The binder covered a largely helical surface of an ArnR1-like winged helix-turn-helix domain-containing protein, together with the loop that ends the target's chain. This surface mixed aromatic and aliphatic side chains with many arginines and glutamates.

The target sequence was: MGSPSPPDRPDLFVVARFLERLWREGEPMVKTRLQVAANVNYDVFAKYLAWFQSRGLVNLESDADGRDRVAITEKGKRAYRQLVEWINEFVRGERMDGPLWR

The starting binder, a 120-residue nanobody, was: QGQLVESGGGLVQPGGSLRLSCADAGDEFSFYTVAWYRQAPGKERELVARIYSVGGTKYADFVKGRFTISRDNAKSTLYLQMNSLKPEDTAMYYCARVFTGLSGDSYAYWGQGTRVTVSA

All structures described here, and every gain, loss or lack of change, were computed and not measured. Residues are numbered sequentially along each chain, not by an antibody scheme. Swaps always refer to the binder, whose three binding loops are CDR1, CDR2 and CDR3. Each variant was built on, and compared with, the best design up to that point, called the current lead.

## Variant 1: R50K/Y59A

Carrying R50K/Y59A, the modelled complex appeared about as stable as that of the starting design. In CDR2, R50 had rested against target M96, whereas lysine kept the positive charge and formed a salt bridge with target D97. Binder position 59 made no lasting contact as either tyrosine or alanine. One interaction may simply have replaced another, and the starting design remained the current lead.

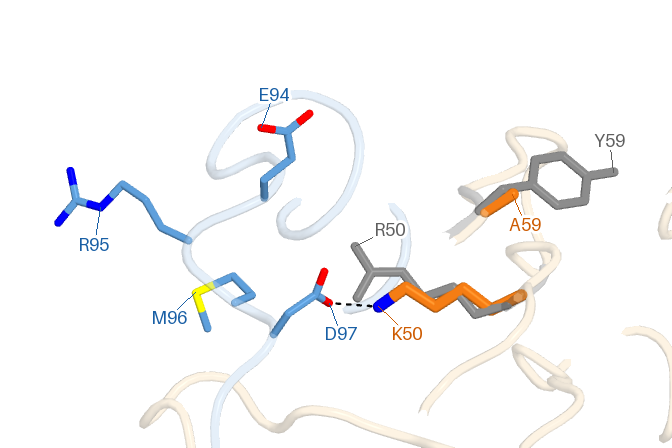
R50K/Y59A is shown with target E94, R95, M96 and D97, with old side chains in gray, new ones in orange and target residues in blue. Each close-up shows one of several predicted models, with close polar atoms joined by dashes; the text goes by what most predictions agree on, which may be fewer bonds.

## Variant 2: T100K/L102F

For T100K/L102F, binding was expected to rise. In CDR3, L102 had lain against target A16 and R17. Phenylalanine kept these neighbours and also reached target F13, Y80, V84, I87 and R92, suggesting that its ring filled a pocket between the helices more completely. Binder K100 preserved the backbone hydrogen bond to target N88 and added contact with target E94. Neither swap was tested alone, and both were carried forward.

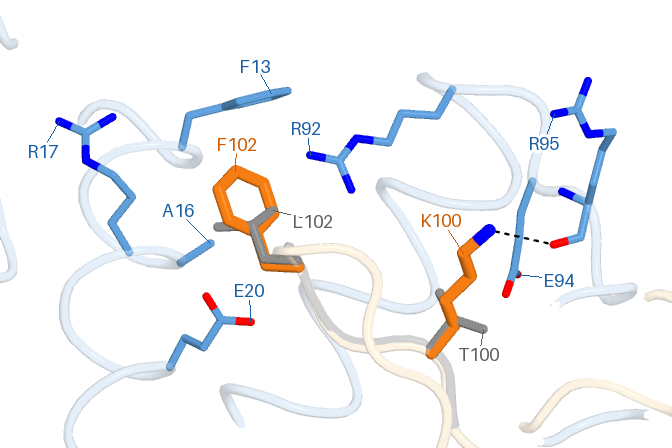
T100K/L102F is shown with target F13, A16, R17, E20, R92 and E94.

## Variant 3: R50E/Y107W

With R50E/Y107W, the binder's predicted hold on the target loosened. Glutamate reversed the charge at CDR2 position 50 and lost the contact with target M96, and it may have been unwelcome near the target's acidic E94 and D97. In CDR3, tryptophan kept the tyrosine's contact with target W23 and extended to target R24. Despite that wider reach, the pair was dropped.

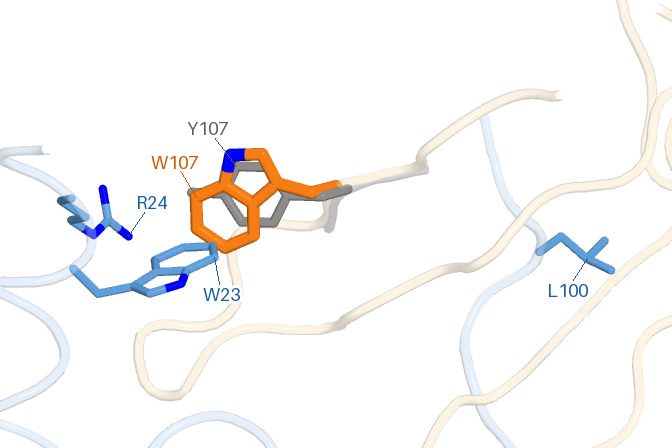
Y107W is shown with target W23, R24 and L100.

## Variant 4: S103D/Y107M

Against the target, the S103D/Y107M form was predicted to perform far worse than the current lead. In CDR3, S103 had hydrogen-bonded to target E20 through both backbone and side chain. Aspartate kept only the backbone bond and set a negative charge beside that glutamate, a likely source of repulsion. Binder M107 still met target W23, though without an aromatic ring. Neither swap was kept.

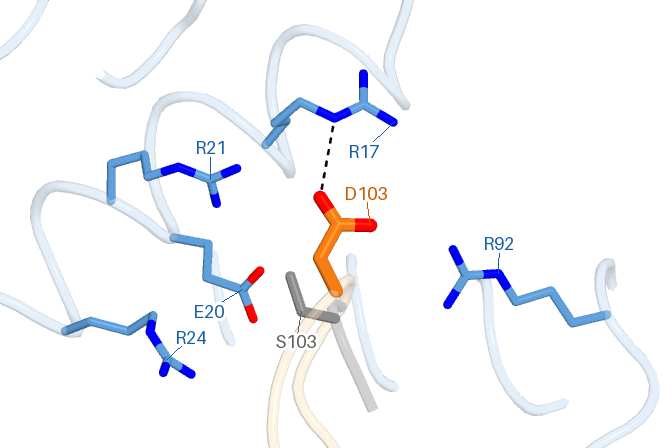
S103D is shown with target R17, E20, R21, R24 and R92.

## Variant 5: Y32Q/F99I

The Y32Q/F99I variant's computed affinity seemed lower than that of the current lead. In CDR3, F99 had spanned target W23, Y80, R81, V84 and E85, and the smaller isoleucine lost Y80 and E85 from that set. In CDR1, Y32 had leaned on target R81, which glutamine only grazed. The two rings probably covered this helical face better, and both stayed in the design.

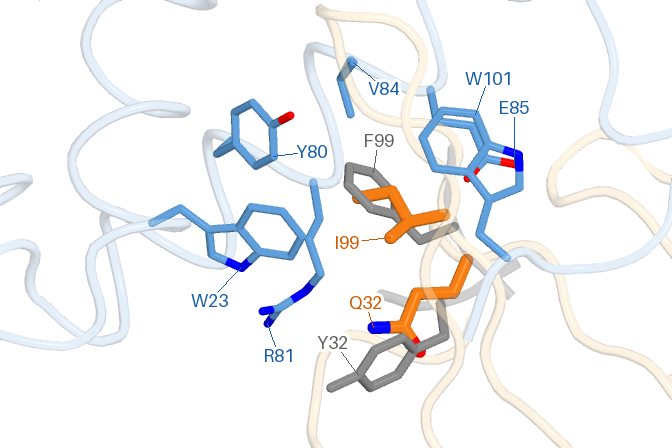
Y32Q/F99I is shown with target W23, Y80, R81, V84 and E85.

## Variant 6: T33Y/R50Q

The T33Y/R50Q variant's affinity was predicted to sink below that of the current lead. In CDR1, T33 had made backbone and side-chain hydrogen bonds to target E85. Tyrosine made neither, perhaps because its hydroxyl lay too far from the main chain. In CDR2, Q50 exchanged the contact with target M96 for a hydrogen bond to the backbone of target R95. The pair was set aside.

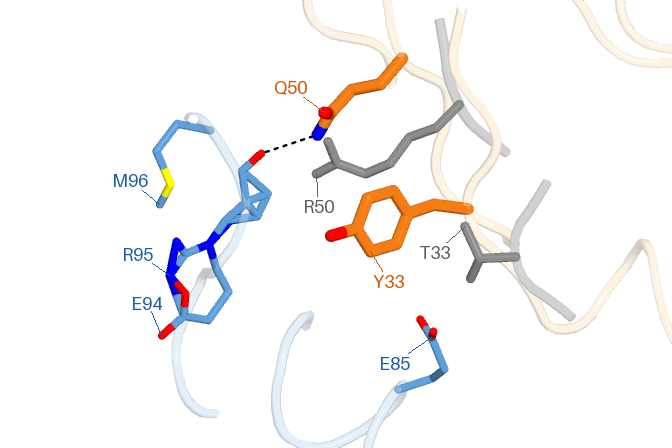
T33Y/R50Q is shown with target E85, E94, R95 and M96.

## Variant 7: F31L/F102V

Carrying F31L/F102V, the modelled complex appeared far less stable than that of the current lead. In CDR1, leucine kept the contacts of F31 with target R78 and Q82 and added target R81. In CDR3, valine still met target F13, A16 and R17 but no longer lay against target Y80, V84, I87 or R92. An underfilled pocket was the likelier cause, and neither swap was retained.

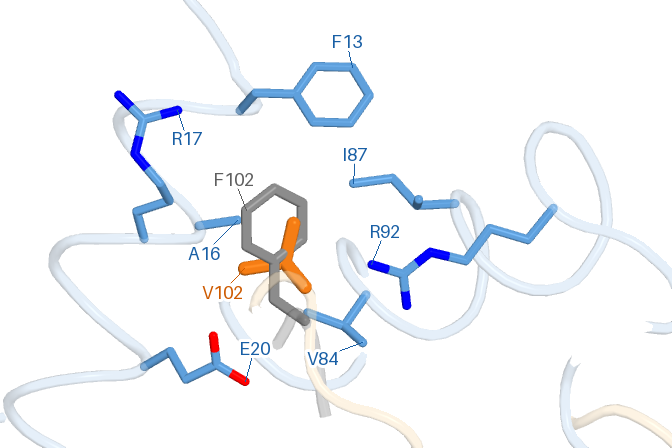
F102V is shown with target F13, A16, R17, V84, I87 and R92.

## Variant 8: Y32F/F102V

For Y32F/F102V, binding was expected to fall sharply. Y32F removed the hydroxyl from the CDR1 ring beside target R81, while F102V again shortened the side chain between the helices. The binder could not be placed reliably on the target, so no new contacts could be read. The result fitted a need for binder F102 without isolating it, and the current lead stood.

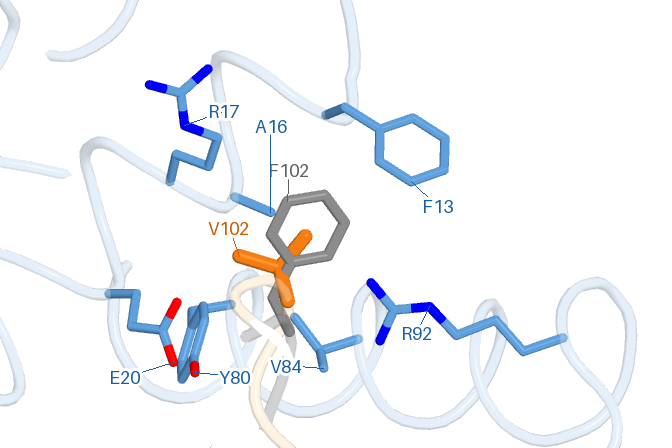
F102V is shown with target F13, A16, R17, Y80, V84 and R92.

## Variant 9: F102Y/Y107A

With F102Y/Y107A, the binder's predicted hold loosened greatly. Binder Y102 kept most of the phenylalanine's neighbours but lost both the packing and the backbone hydrogen bond with target Y80. Further along CDR3, alanine gave up the contact of Y107 with target W23. A polar hydroxyl in a largely nonpolar pocket, the missing ring, or both could have been responsible. The pair was discarded.

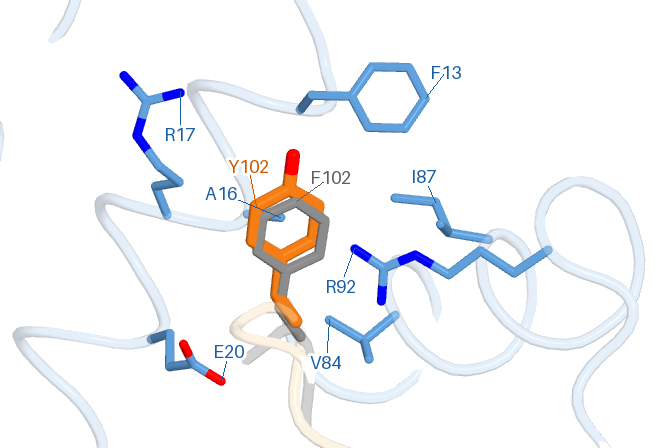
F102Y is shown with target F13, A16, R17, V84, I87 and R92.

## Variant 10: K100P/F102V

The K100P/F102V form was predicted to perform far worse than the current lead. No dependable arrangement of the complex emerged, leaving only chemistry as a guide. Binder K100 had made a backbone hydrogen bond to target N88, and proline, which is rigid and lacks an amide hydrogen, may have distorted CDR3. However, F102V had already accompanied large losses without proline. Neither swap went forward.

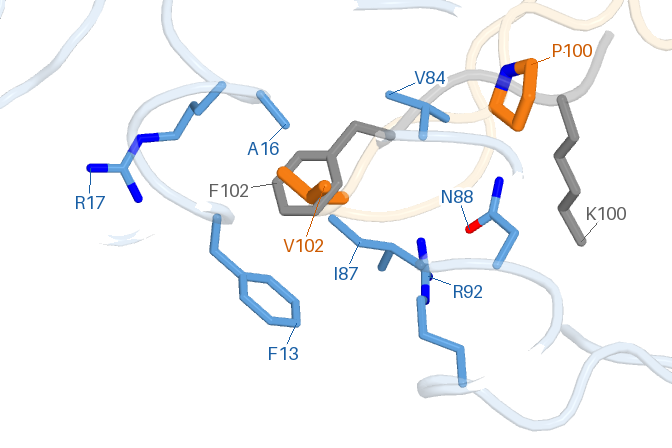
K100P/F102V is shown with target F13, V84, I87, N88 and R92.

## Variant 11: F99Y/K100E

The computed affinity of F99Y/K100E appeared lower than that of the current lead. In CDR3, Y99 hydrogen-bonded to target E20 and Y80 but lost the phenylalanine's packing against target Y80, V84 and E85. Binder E100 brought a like charge near target E94, and its backbone bond moved from target N88 to R81. Binder E28 also lost its salt bridge with target R81. These changes suggested a less favorable seating of the loops, and the pair was dropped.

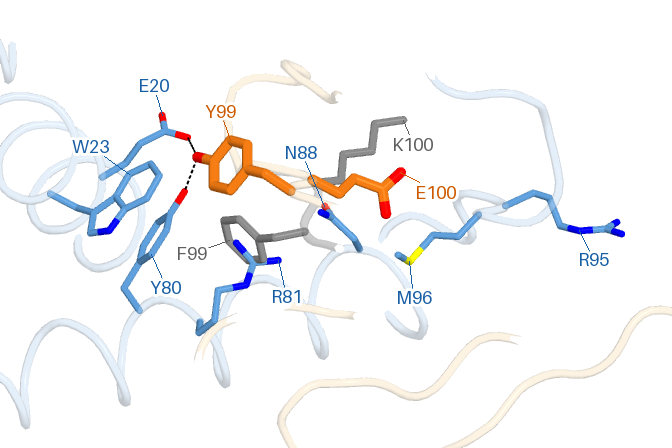
F99Y/K100E is shown with target E20, W23, Y80, R81 and N88.

## Variant 12: F102I/Y107E

The F102I/Y107E variant's affinity was expected to sink below that of the current lead. In CDR3, isoleucine still reached target I87 but lost the ring's packing against target Y80, V84 and R92. Binder E107 traded contact with target W23 for a salt bridge to target R24. That bridge or isoleucine's greater bulk may explain why the loss was milder than in the valine variants. Neither swap was kept.

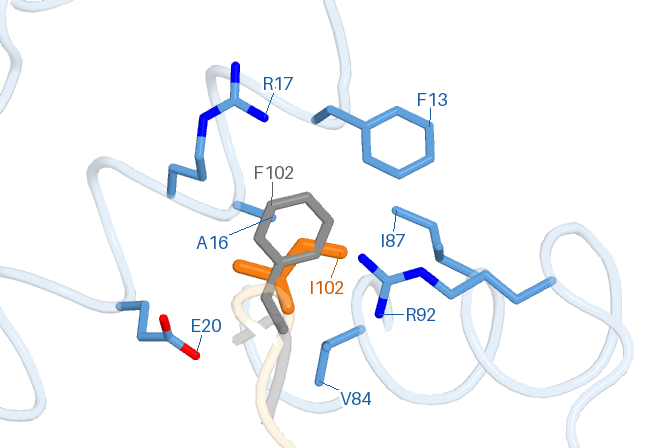
F102I is shown with target F13, A16, R17, E20, V84 and I87.

## Variant 13: Y52D/G101H

Carrying Y52D/G101H, the modelled complex appeared less stable than that of the current lead. In CDR2, Y52 had rested on target E89, whereas aspartate, itself acidic, found no lasting partner. In CDR3, G101 had only brushed the surface, while histidine pressed against target E20, W23 and Y80 and hydrogen-bonded to the last. Its bulk may have displaced other residues, since binder F99 lost target W23 and binder T33 lost its bonds to target E85. The current lead was retained.

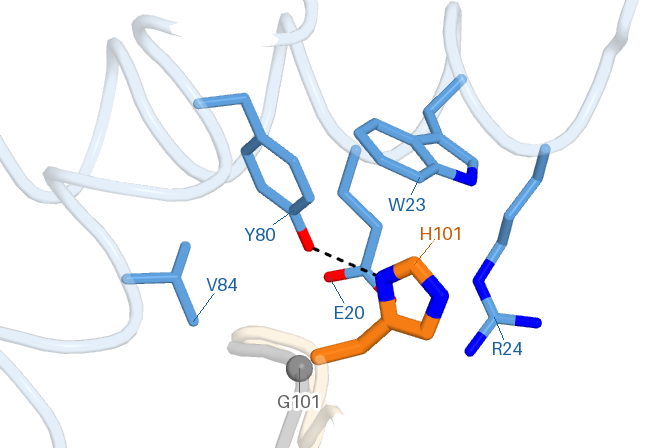
G101H is shown with target E20, W23, R24, Y80 and V84.

## Variant 14: R50I/A108W

For R50I/A108W, binding was expected to rise. In CDR2, isoleucine only skimmed target M96, on which arginine had rested. In CDR3, the swap replaced a glancing contact with target L100 by an equally faint one with target M96. Elsewhere, binder V54 gained contact with target E89 and F90 and binder K58 formed a salt bridge with target D97, while some other interactions lapsed. The contacts did not clearly explain the gain. Both swaps entered the current lead.

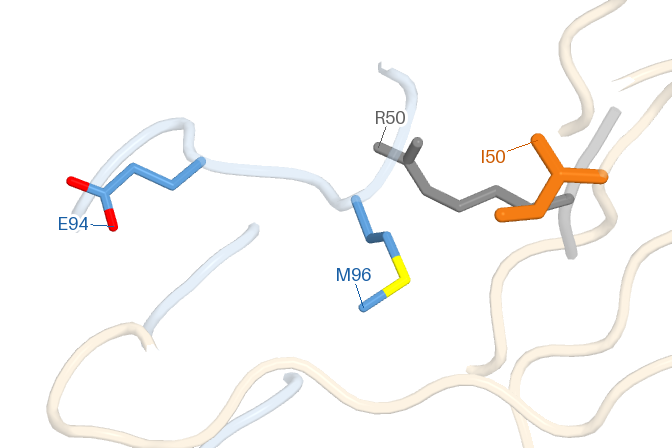
R50I is shown with target E94 and M96.

## Variant 15: I50R/V54G

With I50R/V54G, the binder's predicted hold tightened. The restored CDR2 arginine lay against target W101, whereas isoleucine had scarcely reached target M96. Glycine gave up valine's packing against target E89 and F90 but made a backbone hydrogen bond to that glutamate, which binder Y52 also touched again. Glycine's flexibility may have let the loop approach more closely, although the two effects could not be separated. Both swaps were carried forward.

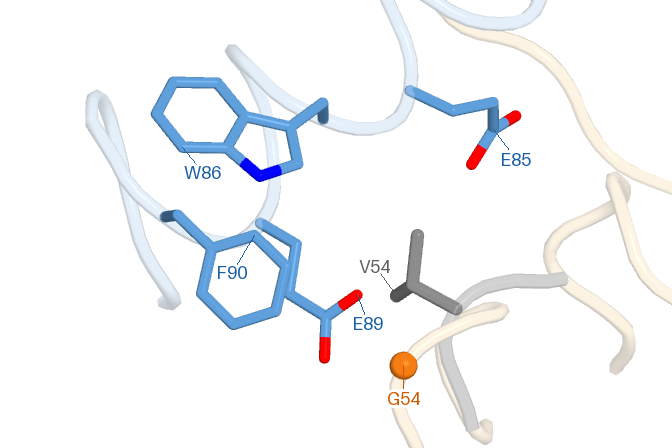
V54G is shown with target E85, W86, E89 and F90.

## Variant 16: Y52T/D105E

Against the target, the Y52T/D105E form was predicted to perform far worse than the current lead. In CDR2, threonine touched and hydrogen-bonded to target E89 but lost the tyrosine's bond to the backbone of target G93. In CDR3, the longer glutamate kept the salt bridge with target R24 while bringing its charge close to target E20. Binder T33 also lost its bond to target E85. Repulsion and lost bonds may both have contributed, and the pair was set aside.

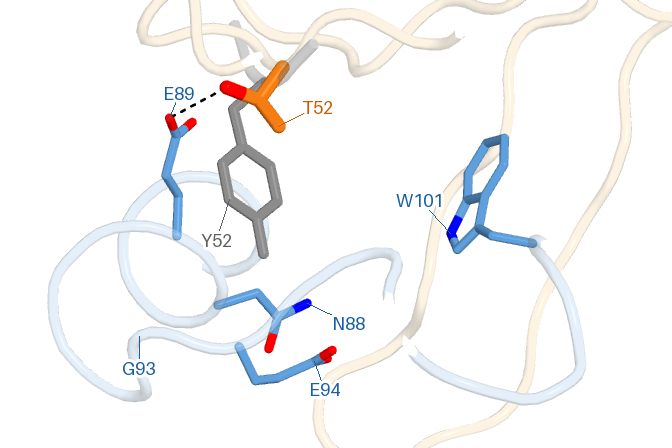
Y52T is shown with target N88, E89, G93, E94 and W101.

## The resulting design and the target's preferences

The best design overall was variant 15, which differed from the start by V54G/T100K/L102F/A108W and was predicted to bind far better.

Its sequence was: QGQLVESGGGLVQPGGSLRLSCADAGDEFSFYTVAWYRQAPGKERELVARIYSGGGTKYADFVKGRFTISRDNAKSTLYLQMNSLKPEDTAMYYCARVFKGFSGDSYWYWGQGTRVTVSA

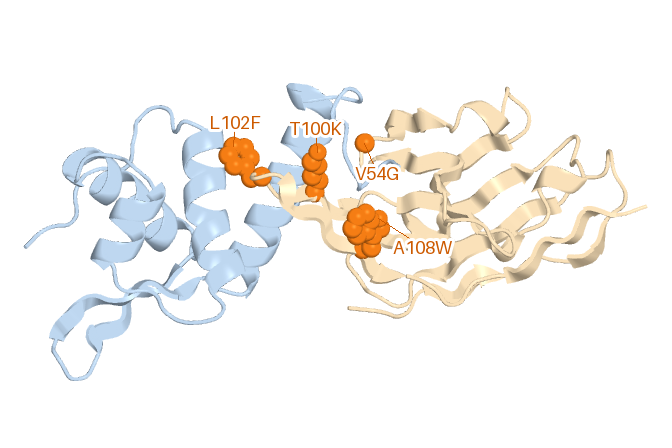
The whole final complex is shown with the target in pale blue, the binder in pale orange and the side chains that differ from the start as orange spheres.

Because swaps came in pairs, preferences at single positions remained inferences. The predictions chiefly favored an aromatic CDR3, with binder F102 between the target's helices, binder F99 across target W23, Y80, R81, V84 and E85, and binder Y107 against target W23. Around these rings they favored lysine at binder position 100, glycine at 101, serine at 103 to bond with target E20, and a short acid at 105 to pair with target R24. In the final complex, binder W108 lay against target P99 and L100.

In CDR1, the predictions favored Y32 against target R81 and the small hydroxyl side chain of T33 beside target E85. In CDR2, they favored Y52 and a glycine-rich backbone bonded to target E89. Binder position 50 was more permissive, with arginine, lysine and isoleucine all appearing in variants that held level or improved.

The predictions weighed against smaller or hydroxylated replacements for binder F99 and F102, added bulk at binder positions 33 and 101, and loss of the tyrosines at binder positions 52 and 107. They also favored keeping new negative charge away from target E20, E89 and E94.